The target is the phenylalanine--tRNA ligase beta subunit from a Verrucomicrobiota bacterium, or possibly one domain of it: MAVLKQTSPTQVPAAPKESPATFREVGKFPAISRDIAMIVAEDLTHERIWDVIWHPTEPLLERVDFFDLFAGTEIREGKKSLAYRLTYRDRSRTLTSEEVNAAHAKIRERLRSDLCAELRE

The starting design is a 68-residue minibinder: QYVYSKEEIIEEFILAIKRFLKRKARKYEKIYKKGELTEEKIAELIKSIILFLAYLLEHFYNQFIKPQ

The target's site comprises helical residues H46, E47 and W50, strand residues R63 through F70, and loop residues T45 and A71 through E74. The binder meets it mainly with two helices. Nothing here is measured in the lab: structures and outcomes are all computed. Each variant is compared with the baseline, the best design so far.

We begin with L51->Y in the binder's second helix, where leucine rests against target L69. The variant is predicted to perform like the baseline. Tyrosine keeps that contact, touches target A71 and hydrogen-bonds to target E42, but extra contacts need not bring a gain.

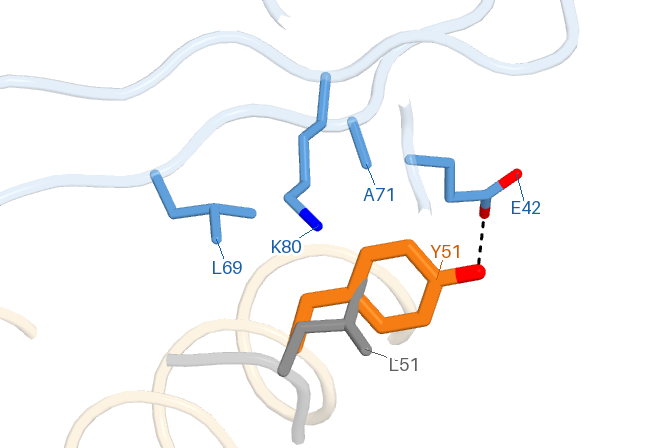
L51->Y near target E42, L69, A71 and K80, with the old side chain gray, the new one orange and target residues blue. Dashes in these pictures mark polar contacts in a single prediction; the discussion ignores those that don't recur across predictions.

Y55->R replaces a second-helix ring that lies against target T45, H46, F66, K80 and L82 and hydrogen-bonds to K80 and the L44 backbone. The predicted outcome is a less stable complex. The model cannot place this variant reliably, but a positive charge plausibly suits this partly nonpolar patch poorly.

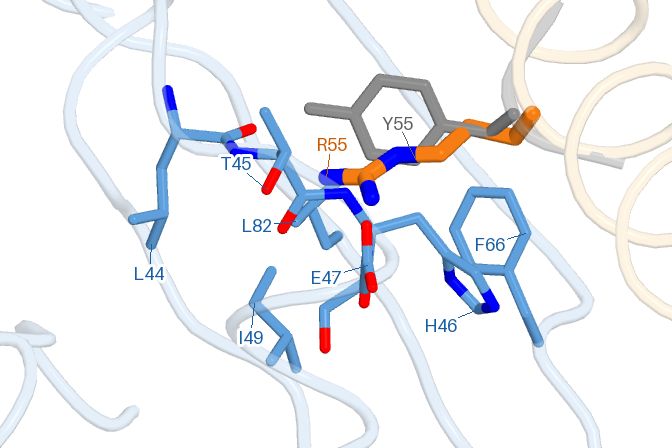
Y55->R laid onto the earlier pose, with target residues including H46, F66 and L82.

Next come Q1->E and R23->N. The binder's terminal Q1 has no stable contact, while first-helix R23 touches target F67 and forms a salt bridge with D68. Should the binder carry both, its affinity is expected to hold steady. Neither new residue engages the target consistently, and the pose shifts, perhaps offsetting the lost bridge.

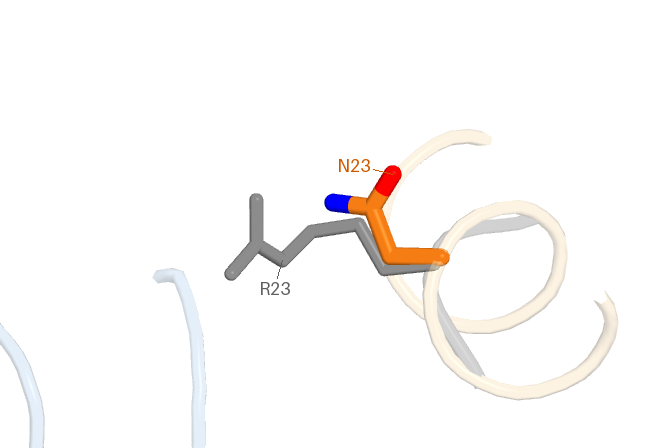
R23->N with the old binder laid onto the new pose and no target residue close enough to draw.

Y2->K and F52->I alter a loop residue that hydrogen-bonds to target R91 and a second-helix ring that spans target F66 through L69. According to the model, the pair decreases binding. No dependable pose emerges; losing the ring's broad contact is a plausible cause, though the two effects cannot be separated.

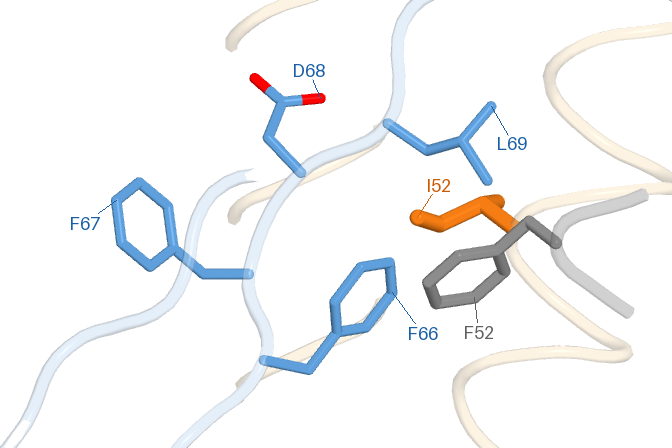
F52->I beside target F66, F67, D68 and L69.

N62->L changes a residue late in the second helix with no consistent target contact. The variant is predicted to outperform the baseline by a wide margin. Leucine settles against target E47 and W50, and the pose shifts, with binder Y55 now reaching target L69. Covering the tryptophan with a nonpolar side chain probably explains the gain. This becomes the baseline.

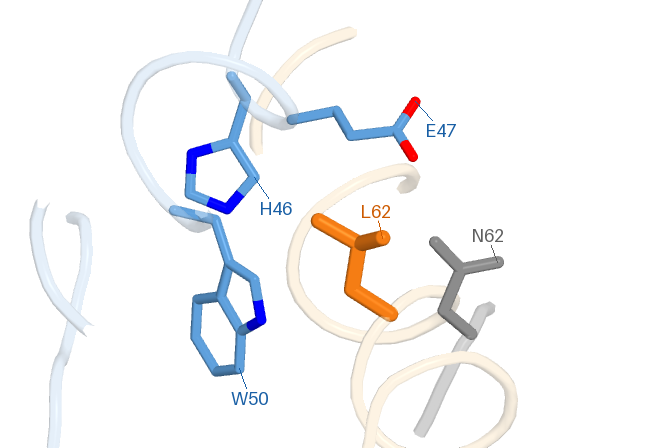
N62->L near target H46, E47 and W50, with the old binder laid onto the new pose.

E44->S and Q63->W both fall in the second helix. E44 touches target G72 and hydrogen-bonds to T73, while Q63 only grazes target W50. The modelled stability of the complex is about unchanged. Serine preserves glutamate's contacts, suggesting that a charge is unnecessary there, and tryptophan meets target W50 and R63 without a net benefit for the pair.

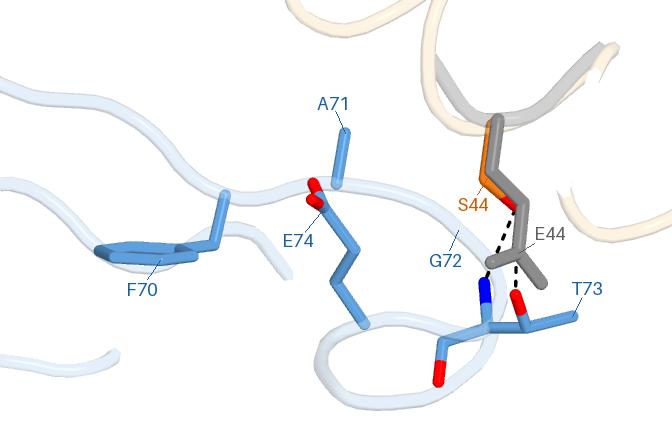
E44->S beside target F70 through E74.

F52->S removes the binder's ring from target F66 through L69. With this substitution, affinity is predicted to fall sharply. Serine only brushes target F66 and L69, and binder R23 loses its contact with target F67. This single substitution supports the idea that the strand needs a large nonpolar partner.

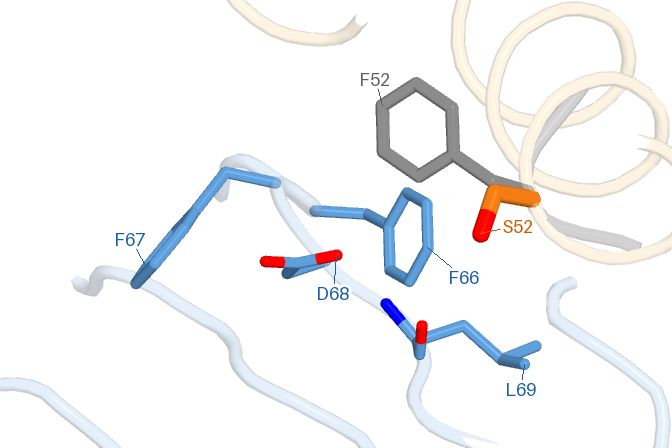
F52->S beside target F66, F67, D68 and L69.

E12->S alters a first-helix glutamate that forms a salt bridge with target R63. The model indicates a large decrease in binding. Serine still hydrogen-bonds to that arginine, but binder Q1, Y2 and R23 each lose a contact. The cost could come from the missing charge or from these wider changes.

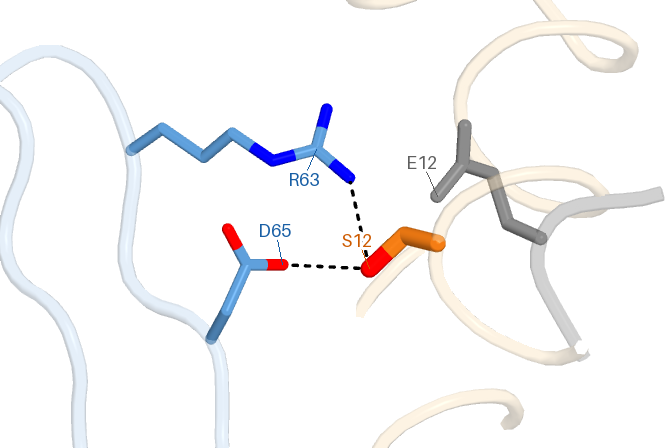
E12->S near target R63 and D65.

In Y4->R with E40->Y, the binder gives up a loop tyrosine that touches and hydrogen-bonds to target R63, and a second-helix glutamate that skims target T73. Predicted performance matches the baseline. R4 sits near the like-charged target R63 and Y40 finds no regular partner, so neither original residue appears essential.

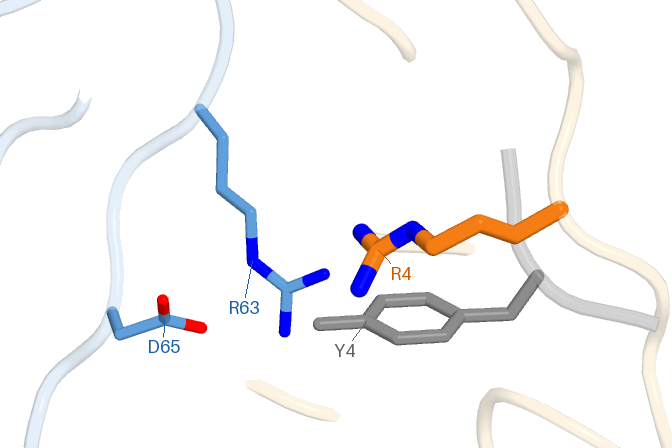
Y4->R near target R63 and D65.

E40->R and E44->Q replace the binder's two glutamates by target T73, the first in marginal contact and the second hydrogen-bonded. The predicted result is a much less stable complex. The binder adopts a different pose, with Q44 against target W50 and R63 and hydrogen-bonded to the V64 backbone, and R40 just reaching target E62. Losing the original arrangement probably matters, but neither substitution can be singled out.

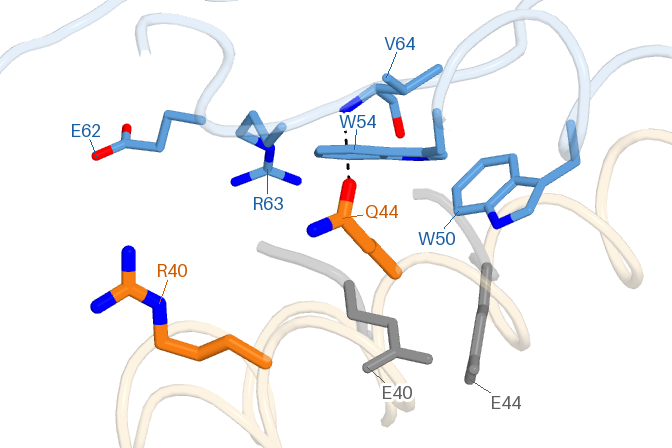
E40->R and E44->Q near target W50, E62, R63 and V64, with the old binder laid onto the new pose.

R23->H changes a binder arginine that, in this baseline, lies against target F67 and D68, hydrogen-bonds to the F67 backbone and pairs with D68's charge. Should the binder carry histidine, its affinity is expected to drop steeply. The shorter, mostly neutral side chain hardly reaches D68. Since asparagine was tolerated alongside Q1->E in the starting design, the need for arginine may depend on the pose.

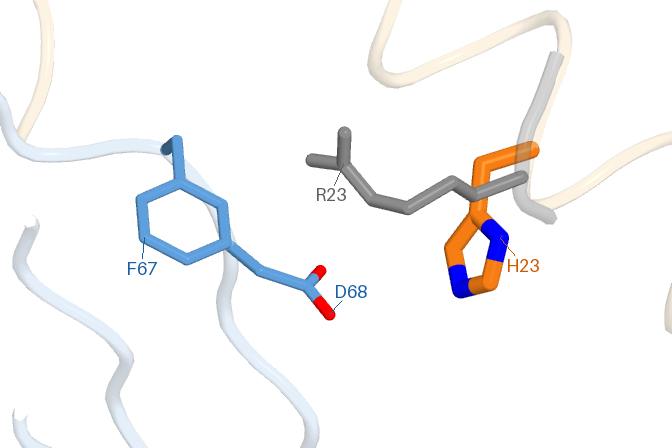
R23->H beside target F67 and D68.

S48->N and Q63->R change second-helix residues that respectively hydrogen-bond to the target's A71 backbone and graze its W50. According to the model, binding increases. N48 keeps the hydrogen bond and adds contact with target F70 and A71. The binder's new R63 lies against target W50 and forms a salt bridge with D65, despite being near the target's own R63. Either substitution could supply the gain, and both enter the baseline.

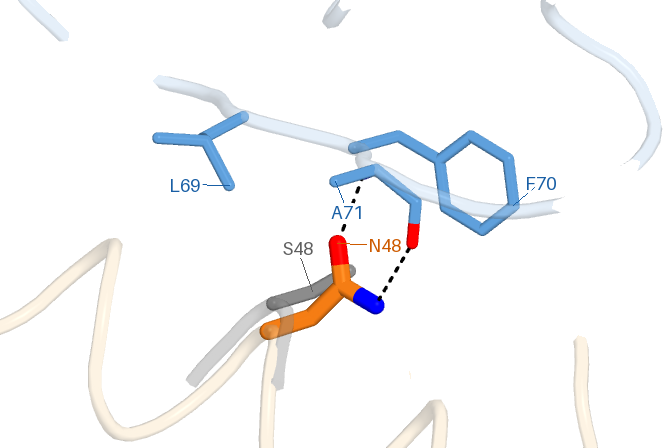
S48->N beside target L69, F70 and A71.

R23->Q and L56->F replace the binder's arginine at target F67 and D68 and a second-helix leucine in light contact with target F66. The variant is predicted to perform far below the baseline. F56 meets F66 more fully, but Q23 scarcely touches D68, and binder F52 loses target F67 and D68. The histidine result makes arginine's loss a likely cause, although crowding by F56 could contribute.

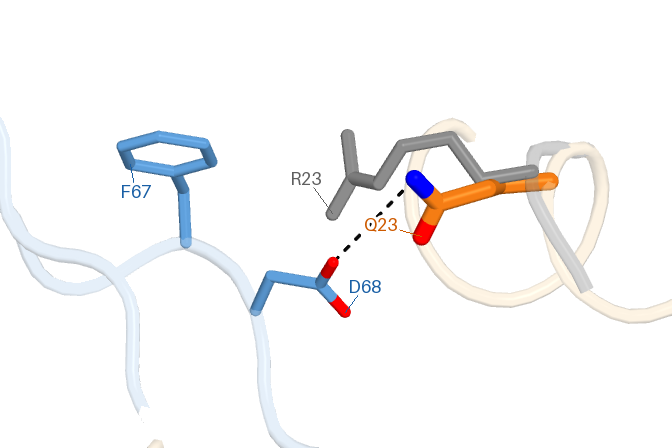
R23->Q beside target F67 and D68.

I17->V trims a first-helix residue with no lasting target contact. The complex is computed to be about as stable as before. Valine also stays clear of the target, and the helix presumably tolerates one less carbon.

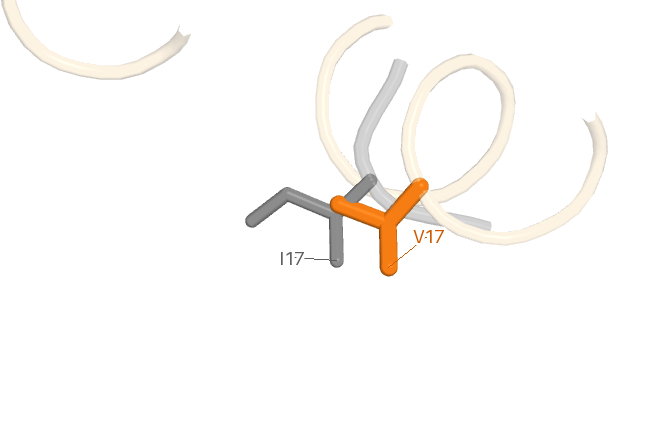
I17->V, with no target residue close enough to draw.

E12->L removes the binder's salt bridge to target R63. With leucine here, affinity is expected to stay level. Leucine makes no persistent contact, so the bridge appears dispensable in this baseline. The contacts do not explain why serine fared so much worse; leucine's greater preference for helices, or the substitutions adopted since, may matter.

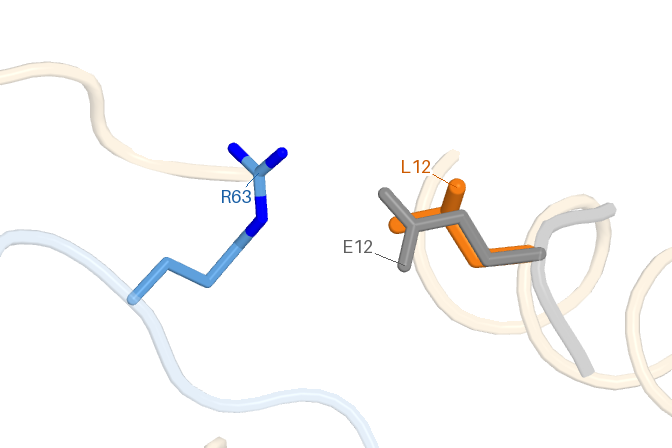
E12->L near target R63.

Y55->V shrinks a binder residue that now touches target H46, F66, L69, K80 and L82 and hydrogen-bonds to K80 and the L44 and H46 backbones. The model predicts increased binding. Valine retains only the H46 and F66 contacts. A compact nonpolar group may let the helix seat more comfortably than tyrosine or the long, charged arginine tried earlier. This becomes the baseline.

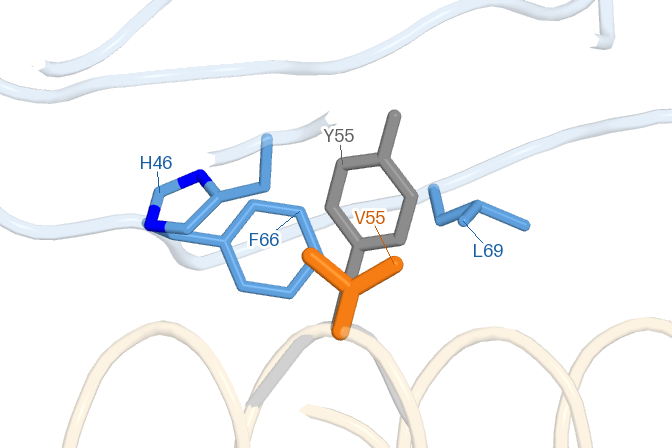
Y55->V near target H46, F66 and L69, with the old binder laid onto the new pose.

N48->I and E58->T alter two second-helix residues. N48 touches target L69 and F70 and hydrogen-bonds to the A71 backbone; E58 touches target H46 and hydrogen-bonds to the E47 backbone, despite their like charges. The variant is predicted to fall far short of the baseline. Its pose is too uncertain to read contacts from. Isoleucine's side chain cannot hydrogen-bond and threonine may be too short, but either could be responsible.

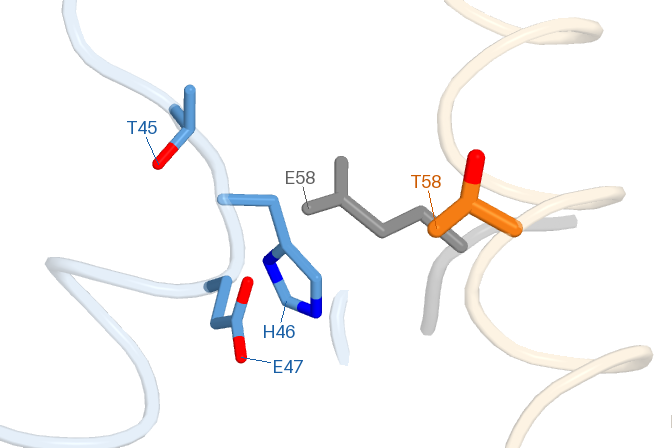
E58->T laid onto the earlier pose, near target T45, H46 and E47.

The best design carries S48->N, Y55->V, N62->L and Q63->R. It is predicted to bind far better than the start, with a confidently modelled interface: QYVYSKEEIIEEFILAIKRFLKRKARKYEKIYKKGELTEEKIAELIKNIILFLAVLLEHFYLRFIKPQ

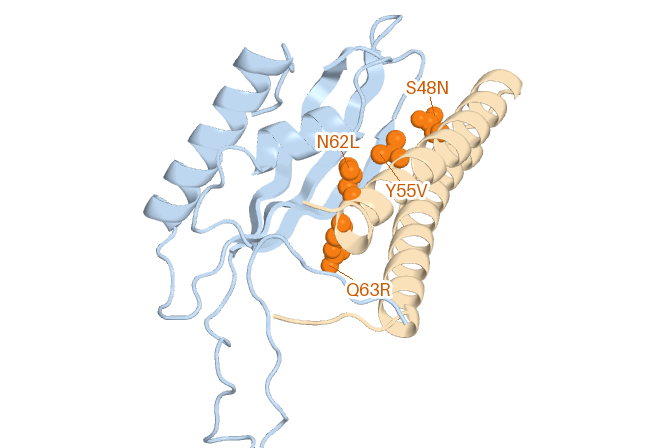
The final complex, with the target pale blue, the binder pale orange and side chains that differ from the start as orange spheres.

For this target, the predictions favor nonpolar contact along the binder's second helix: a large ring at 52 over target F66 through L69, a compact valine at 55 against H46 and F66, and leucine at 62 against W50. In the final pose they also favor arginine at binder 23, reaching target F67 and D68. Binder N48, bonded to the target's A71 backbone, and binder R63, paired with target D65, are favored together, with their separate contributions unknown.

The predictions argue against serine at binder 12 or 52, arginine at 55 and histidine at 23, and against the pairs E40->R with E44->Q and N48->I with E58->T. They also discourage adding contacts for their own sake: tyrosine at 51 touches more and gains nothing, while valine at 55 touches less and is predicted to bind better.